The target is 5-carboxymethyl-2-hydroxymuconate Delta-isomerase from Flavobacterium: MPHFIIDCSENVIRLKSADDIMQDVFNAALSTGLFDEAEIKVRINPFSYYNNGNSIKDFIHVFAYIMEGRNVEQKANLSKVIVSKLNRVLPEVPVISINIKDFEKASYFNKTMI

The starting binder is a nanobody, numbered sequentially rather than by an antibody scheme: QVQLVESGGGLVQPGRSLRLSCAASGYTISRGSMAWYRQAPGKQRELVASIFRDGSTNYADSVKGRFTISRDNGKNTVYLQMNSLKPEDTAVYYCNVGDGEYWGQGTQVTVSS

Structure prediction before any mutation:
Amino acid sequence: MPHFIIDCSENVIRLKSADDIMQDVFNAALSTGLFDEAEIKVRINPFSYYNNGNSIKDFIHVFAYIMEGRNVEQKANLSKVIVSKLNRVLPEVPVISINIKDFEKASYFNKTMI
Amino acid sequence: QVQLVESGGGLVQPGRSLRLSCAASGYTISRGSMAWYRQAPGKQRELVASIFRDGSTNYADSVKGRFTISRDNGKNTVYLQMNSLKPEDTAVYYCNVGDGEYWGQGTQVTVSS
Repeated sequence: MPHFIIDCSENVIRLKSADDIMQDVFNAALSTGLFDEAEIKVRINPFSYYNNGNSIKDFIHVFAYIMEGRNVEQKANLSKVIVSKLNRVLPEVPVISINIKDFEKASYFNKTMI
Repeated sequence: QVQLVESGGGLVQPGRSLRLSCAASGYTISRGSMAWYRQAPGKQRELVASIFRDGSTNYADSVKGRFTISRDNGKNTVYLQMNSLKPEDTAVYYCNVGDGEYWGQGTQVTVSS
């Protein structure tokens, strides 16, 4: 079920297309071996208006929502792989970060479970 | 369309072993993650063991070193080998596939003298 939501400054998608950035995050997540390829979901929100420490420097932040059951080392590796991939393809972006939050299996529901 | 059939539960004495099986149909287990959960009376369902697409595994601290999750991709089946069973392992054990999407009906494990 994992969701990778990419927030970025609008300039970032002019440096590299939104589709390519989403594909880079998709491929990085897939490379960890933690997820079913068909279940990986990626989307991107470019922001025209933001404030980063009283500046408009470029940023990328990935919100990763994954199902519980991965340990701290696996999540740390997922974070490293995604941020490293983004830095490699967008080295001019000064702020690149990620956070990972677990979904609780007991309260998770989707359409296929109806 | 997806069906999970757990088997291998039962009543055993402390210190003995059981092997649980979960046969899947309608879902190819090698594509994703599989897990065993357990629920004791009056408690919330808790994670026991997980196996991921790359074959890596995780275990709850309470079972680490005693339980082993494995899979047979050819039989589309996941296993839980439970050694050195304790009374606190008494619970209904549930198989889960598709990262929480599909659940079996559960198999009872009772550890009692």

The site is largely polar and made mostly of loops. The binder's CDR2 loop lies against the target's Leu30–Phe35 and Gly69–Gln74, and CDR1 reaches the target's Asp36. CDR3 faces the target's Glu39, Met67, Arg70, Lys105 and Thr112. All structures and effects described here come from computation, not experiment.

What happens with Ser33→Thr in CDR1, plus Phe52→Trp and Ser56→Tyr in CDR2?

Prediction: The mutant ranks far worse than the start, which remains the incumbent, or best design so far. No reliable binding arrangement emerges. Phe52 normally packs against the target's Leu34, Gly69, Arg70 and Gln74, while Ser56 hydrogen-bonds to that glutamine and Ser33 only grazes the arginine. The bigger rings may crowd this area.

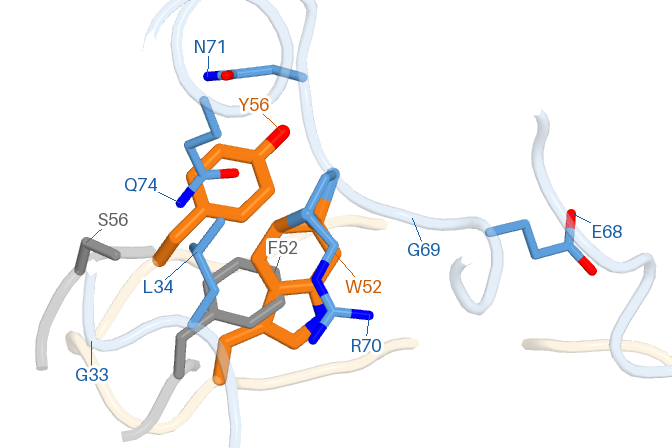
Phe52→Trp and Ser56→Tyr near Leu34, Arg70 and Gln74, with old side chains gray, new ones orange and target residues blue. Each close-up shows one of several predicted models, with close polar atoms joined by dashes; only those that persist from model to model count as bonds in the text.

How does Arg53→Val in CDR2 fare with Glu101→Ile in CDR3?

Prediction: Computed binding goes down sharply, and the nanobody's placement becomes uncertain. Arg53 hydrogen-bonds to the target's backbone at Leu30 and Phe35, and Glu101 to the target's Thr112. Hydrocarbon side chains cannot replace those bonds.

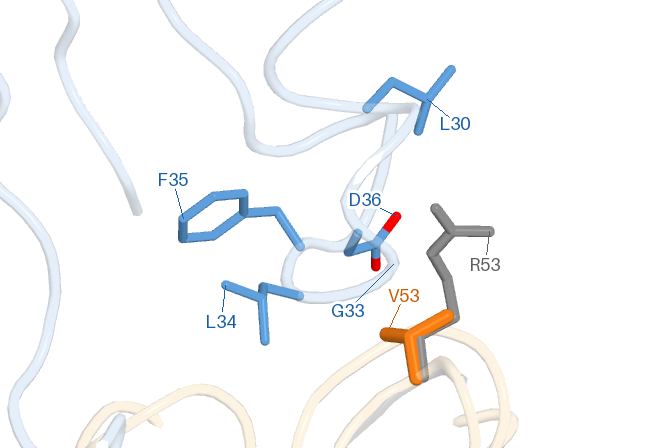
Arg53→Val, laid onto the earlier pose, near the target's Leu30 and Phe35.

What about Ala35→Val in CDR1 with Arg53→Ile?

Prediction: This pair ranks far worse, with no convincing complex. Ala35 hardly meets the target's Lys105, whereas Arg53 has backbone bonds to lose, making it the likelier cause.

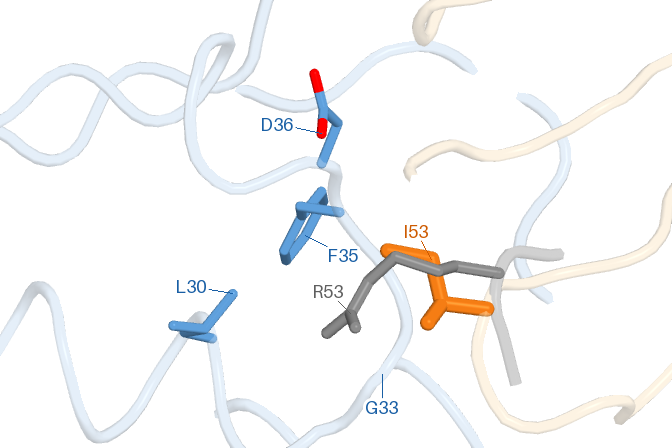
Arg53→Ile beside the target's Leu30, Gly33 and Phe35.

What do Phe52→Met and Ser56→Ile do?

Prediction: By the model, the mutant is much less likely to bind, and it finds no clear position. A flexible chain replaces the ring against the target's Leu34 and Arg70, and isoleucine lacks the hydroxyl that bonds to the target's Gln74. Either could matter.

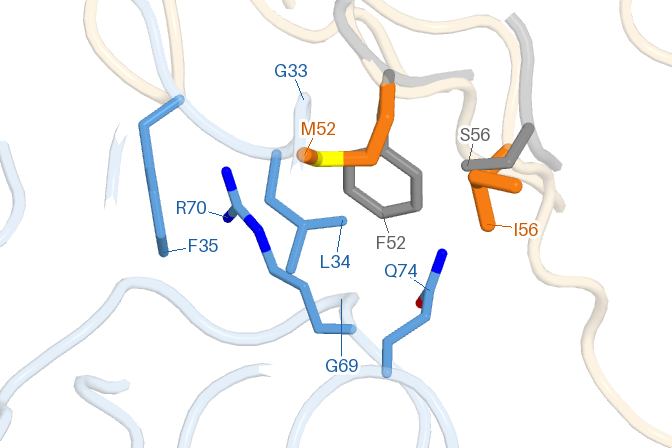
Phe52→Met and Ser56→Ile, laid onto the earlier pose, near the target's Leu34, Arg70 and Gln74.

How do Asn58→Leu in CDR2 and Gly98→Asp in CDR3 compare?

Prediction: Predicted affinity is far lower, and the docking is unresolved. The amide of Asn58 hydrogen-bonds to the target's Gly69 backbone, Asn71 and Gln74, which similarly sized leucine cannot do. Gly98 only brushes the target's Glu39.

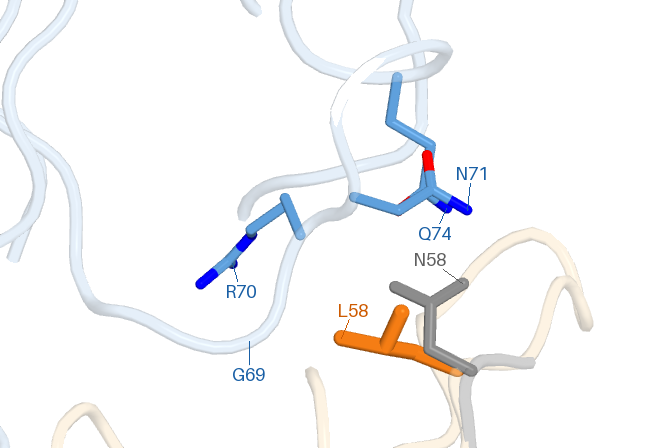
Asn58→Leu, laid onto the earlier pose, near the target's Gly69, Asn71 and Gln74.

And Gly98→Asp with Glu101→Arg?

Prediction: The mutant ranks better and becomes the incumbent. Asp98 takes over from the binder's Asp99 in packing on the target's Met67 and forming a salt bridge with Arg70. Its backbone also bonds to the target's Lys105, though its charge sits near Glu39. Arg101 makes no stable contact, giving up the bond to the target's Thr112 but removing a negative charge near Glu39. Either change may help, and the result casts suspicion on Leu58 in the previous mutant.

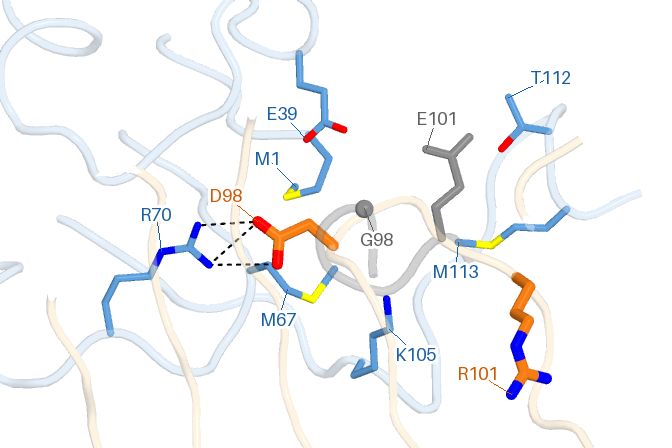
Gly98→Asp and Glu101→Arg with the target's Glu39, Met67, Arg70 and Lys105.

What follows from Arg53→Thr, Asn58→His and, in CDR3, Val97→Trp?

Prediction: Computed binding falls steeply, and the nanobody docks differently. Thr53 leaves the target's Leu30–Phe35 stretch for Gly69, Arg70 and Gln74, while His58 keeps no lasting contact. Trp97 packs on the target's Phe35 and Asp36, whereas the valine's backbone bonds to Lys105. These new contacts apparently cannot make up for the old ones.

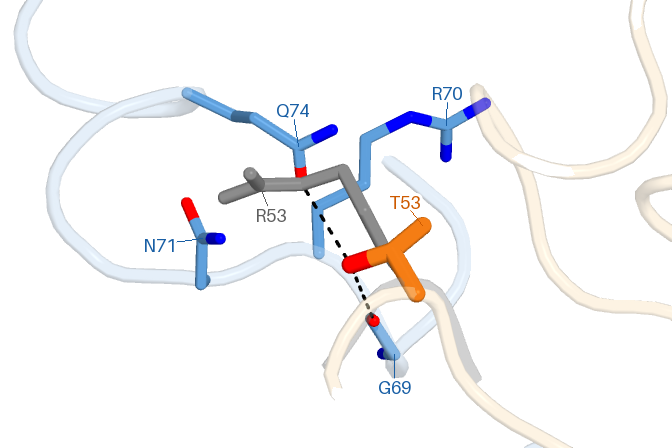
Arg53→Thr near the target's Gly69, Arg70 and Gln74, with the old binder laid onto the new pose.

How do the CDR2 changes Phe52→Met and Asp54→Glu fare?

Prediction: The mutant ranks worse. Met52 still packs on the target's Leu34 and Arg70 but loses Gly69 and Gln74, suggesting that a ring fills the space better. Glu54 keeps the aspartate's packing and backbone bond with the target's Gly33. Elsewhere, the binder's Asp98 loses its contact with the target's Met67.

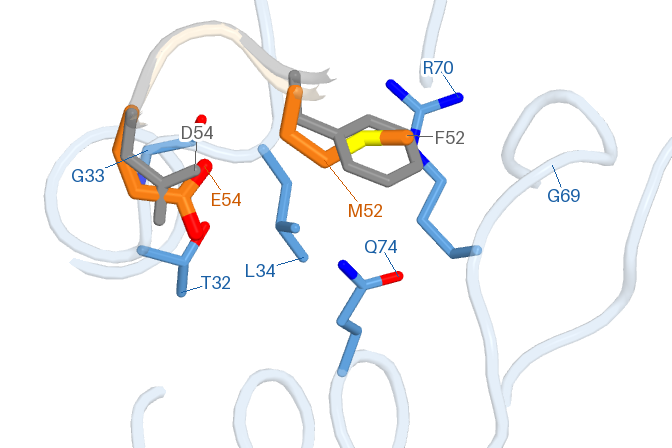
Phe52→Met and Asp54→Glu near the target's Gly33, Leu34 and Arg70.

What is the effect of Phe52→Pro with Tyr102→His in CDR3?

Prediction: Binding is much less likely, by the model, which yields no dependable complex. Proline lacks phenylalanine's broad packing face and may distort CDR2. Histidine may also fall short of the target's Met113 backbone, to which Tyr102 hydrogen-bonds.

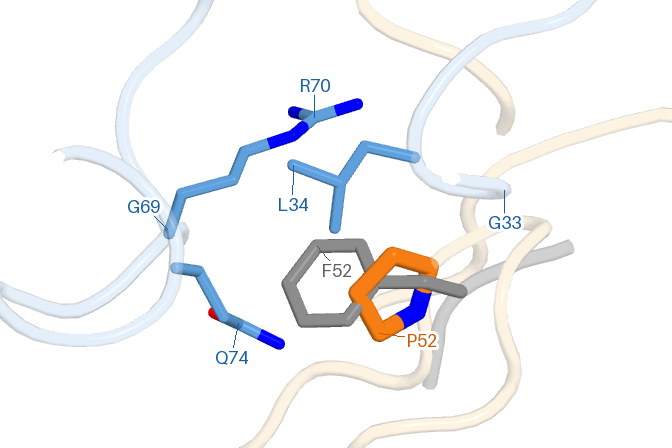
Phe52→Pro, laid onto the earlier pose, near the target's Leu34, Arg70 and Gln74.

What about Arg53→Trp and Asp54→Lys, with Gly100→Ser in CDR3?

Prediction: Predicted affinity is much lower, and the binding mode is unclear. Tryptophan probably cannot reproduce arginine's bonds to the target's backbone, and lysine reverses the charge beside the target's Gly33. Serine adds bulk where Gly100 skims the target's Lys105 and Met113.

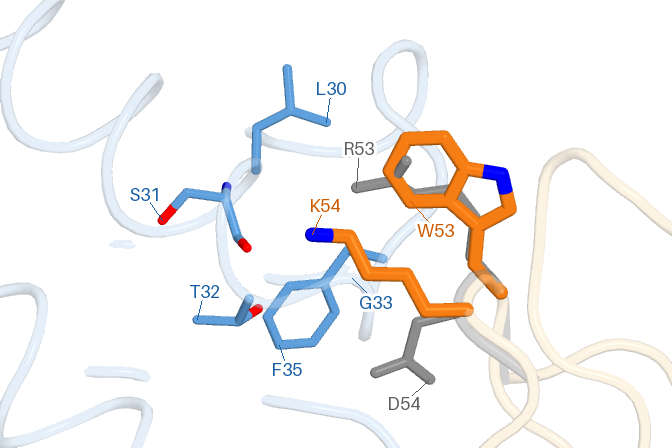
Arg53→Trp and Asp54→Lys, laid onto the earlier pose, near the target's Leu30, Gly33 and Phe35.

How does Arg53→Glu combine with Asn58→Gln?

Prediction: The combination ranks far worse and has no well-defined placement. Glutamate cannot donate hydrogen bonds to the target's Leu30 and Phe35 carbonyls. Glutamine keeps an amide, but may be too long to meet the target's Gly69 and Asn71 as Asn58 does.

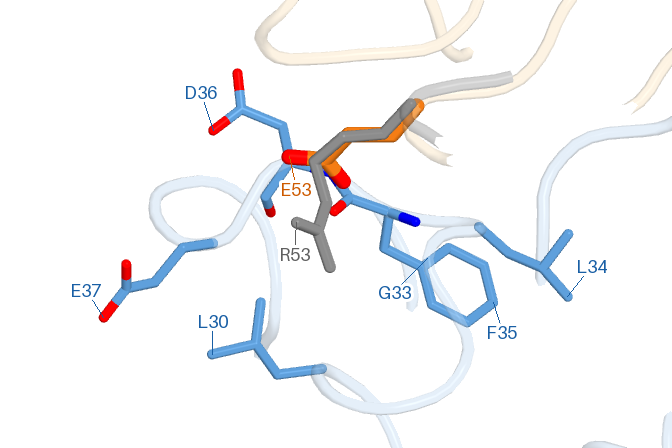
Arg53→Glu, laid onto the earlier pose, near the target's Leu30, Phe35 and Asp36.

What happens with Ser33→Ala and Ser56→Gln?

Prediction: Computed binding goes up, and both changes join the incumbent. Gln56 keeps the hydrogen bond to the target's Gln74 and, being longer, also reaches the backbone of Thr32. The binder's Thr57 gains a backbone bond to Gln74 too. Ala33, like the serine, scarcely meets the target's Arg70, so Gln56 is the more plausible contributor.

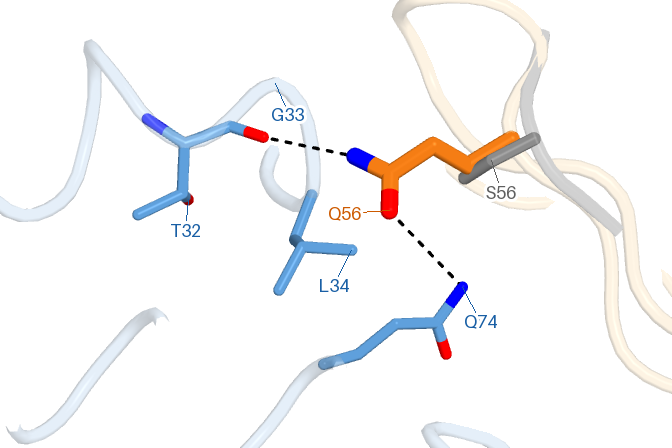
Ser56→Gln with the target's Thr32 and Gln74.

How does Arg53→His fare with Asn96→Asp in CDR3?

Prediction: The mutant ranks far below the incumbent. Asp96 turns a hydrogen bond with the target's Lys105 into a salt bridge, which looks favorable. However, the shorter His53 keeps only the backbone bond to the target's Gly33, losing Leu30 and Phe35. The binder's Arg31 also stops packing on the target's Asp36.

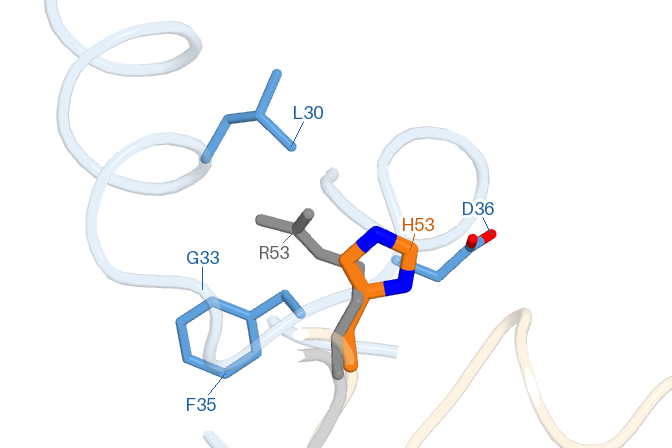
Arg53→His near the target's Leu30, Gly33 and Phe35.

What do the reversions Gln56→Ser and Arg101→Glu do?

Prediction: Predicted affinity is far lower. Ser56 still bonds to the target's Gln74 but not Thr32, and the binder's Thr57 loses its bond. In the incumbent, Arg101 packs on the target's Thr112 and bonds to its backbone, while Glu101 only grazes that area. At least one of Gln56 and Arg101 therefore seems important.

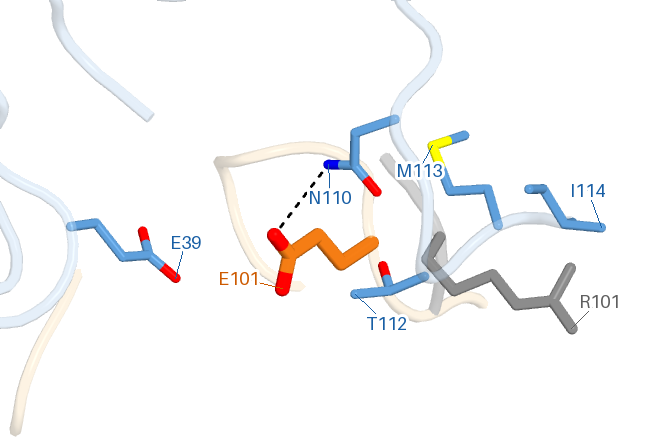
Arg101→Glu near the target's Glu39, Thr112 and Met113.

And Asn96→Trp with Arg101→Met?

Prediction: The model makes this mutant much less likely to bind and cannot place it reliably. A bulky ring replaces the amide bonded to the target's Lys105, and methionine's side chain cannot donate a hydrogen bond to the target's Thr112 backbone.

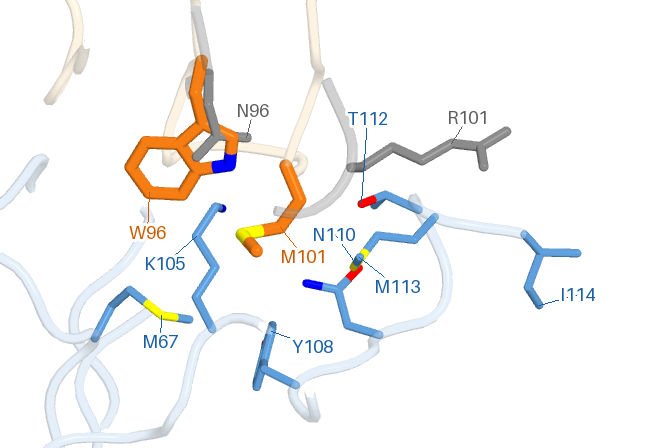
Asn96→Trp and Arg101→Met near the target's Lys105 and Thr112.

What comes of Asn58→Tyr, Asn96→Val and Asp99→Met?

Prediction: Computed binding drops heavily, leaving no trustworthy complex. The amides that bond to the target's Gly69 and Lys105 are gone. Asp99 packs on the target's Met1 and lies near Glu39, so methionine might ease repulsion, but no net benefit shows.

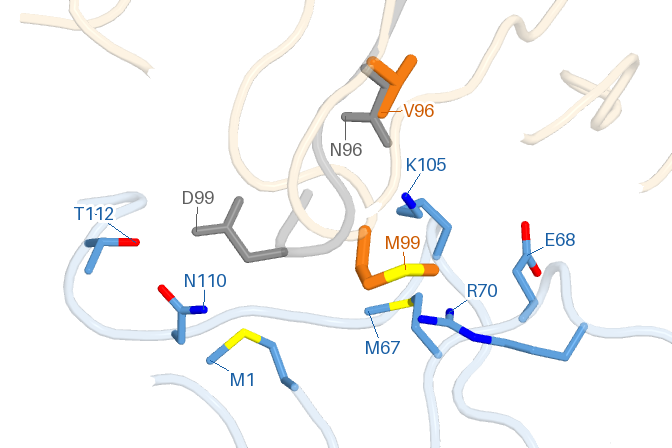
Asp99→Met and Asn96→Val, laid onto the earlier pose, near the target's Met1 and Lys105.

How do Asn96→Asp, Val97→Pro and Asp98→Glu fare together?

Prediction: The mutant ranks better, and all of these changes pass into the incumbent. Asp96 forms a salt bridge with the target's Lys105, and the backbones of Pro97 and Gly100 gain bonds to that lysine, perhaps because proline stiffens CDR3. Glu98 keeps the contacts with the target's Met67, Arg70 and Lys105 without the unfavorable approach to Glu39. The binder's Arg31 gains a salt bridge to Glu39, though its framework Tyr37 loses a bond to the target's Glu68. No single change can take the credit, but His53 now looks the likelier problem in the earlier Asp96 mutant.

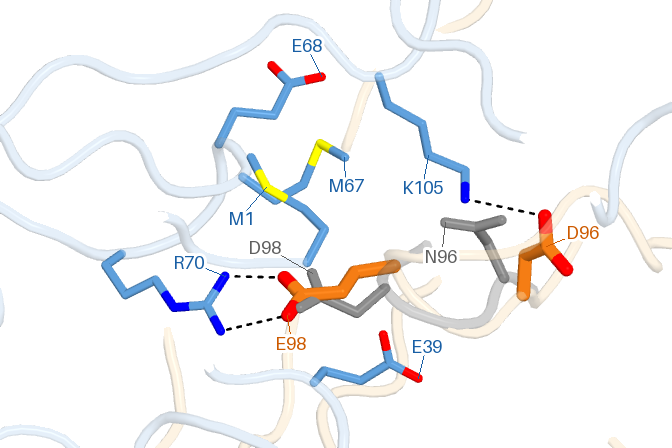
Asp98→Glu and Asn96→Asp with the target's Met67, Arg70 and Lys105.

What about Arg31→His in CDR1 with Arg101→Tyr?

Prediction: Predicted affinity is much lower. His31 loses the salt bridges to the target's Asp36 and Glu39. Tyr101 still packs on the target's Met113 but lacks the arginine's bonds to the backbone of Lys105, Ala106 and Tyr108. Both sites seem to suit a long, positive hydrogen-bond donor.

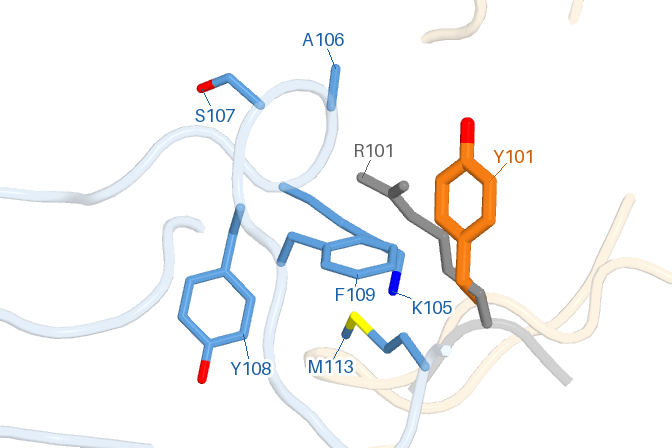
Arg101→Tyr near the target's Lys105, Ala106, Tyr108 and Met113.

The best design overall carries Ser33→Ala, Ser56→Gln, Asn96→Asp, Val97→Pro, Gly98→Glu and Glu101→Arg. It ranks far better than the start, and its interface is predicted with confidence: QVQLVESGGGLVQPGRSLRLSCAASGYTISRGAMAWYRQAPGKQRELVASIFRDGQTNYADSVKGRFTISRDNGKNTVYLQMNSLKPEDTAVYYCDPEDGRYWGQGTQVTVSS

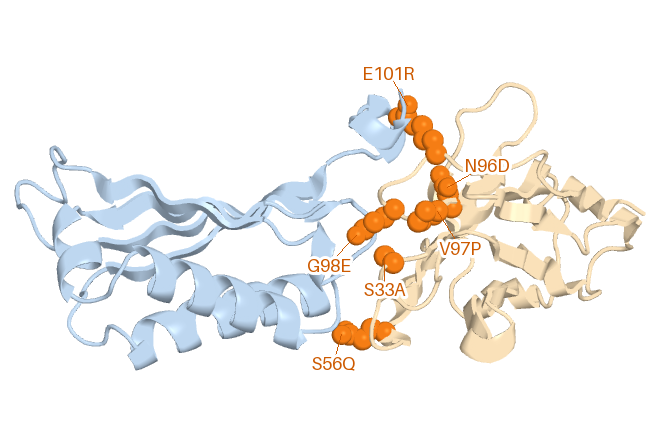
The whole final complex, with the target pale blue, the binder pale orange and side chains that differ from the start as orange spheres.

For this target, the predictions favor matched charges and hydrogen bonds to exposed backbone, around one aromatic anchor. In CDR2, that means Phe52 against the target's Leu34 and Arg70, and Arg53 reaching the backbone of Leu30 and Phe35. They also favor amides here: Gln56 spanning the target's Thr32 and Gln74, and Asn58 at Gly69 and Asn71.

In CDR3, the preferred arrangement has acidic residues at 96 and 98 facing the target's Lys105 and Arg70, with proline between them and Arg101 bonding to the backbone near Lys105. In CDR1, Arg31 complements the target's acidic Asp36 and Glu39.

The predictions argue against replacing the binder's Phe52, Arg53 or Asn58, trading its polar contacts for hydrophobic bulk, or restoring an acid at 101. Since every mutant combines changes, these preferences for individual positions remain inferences.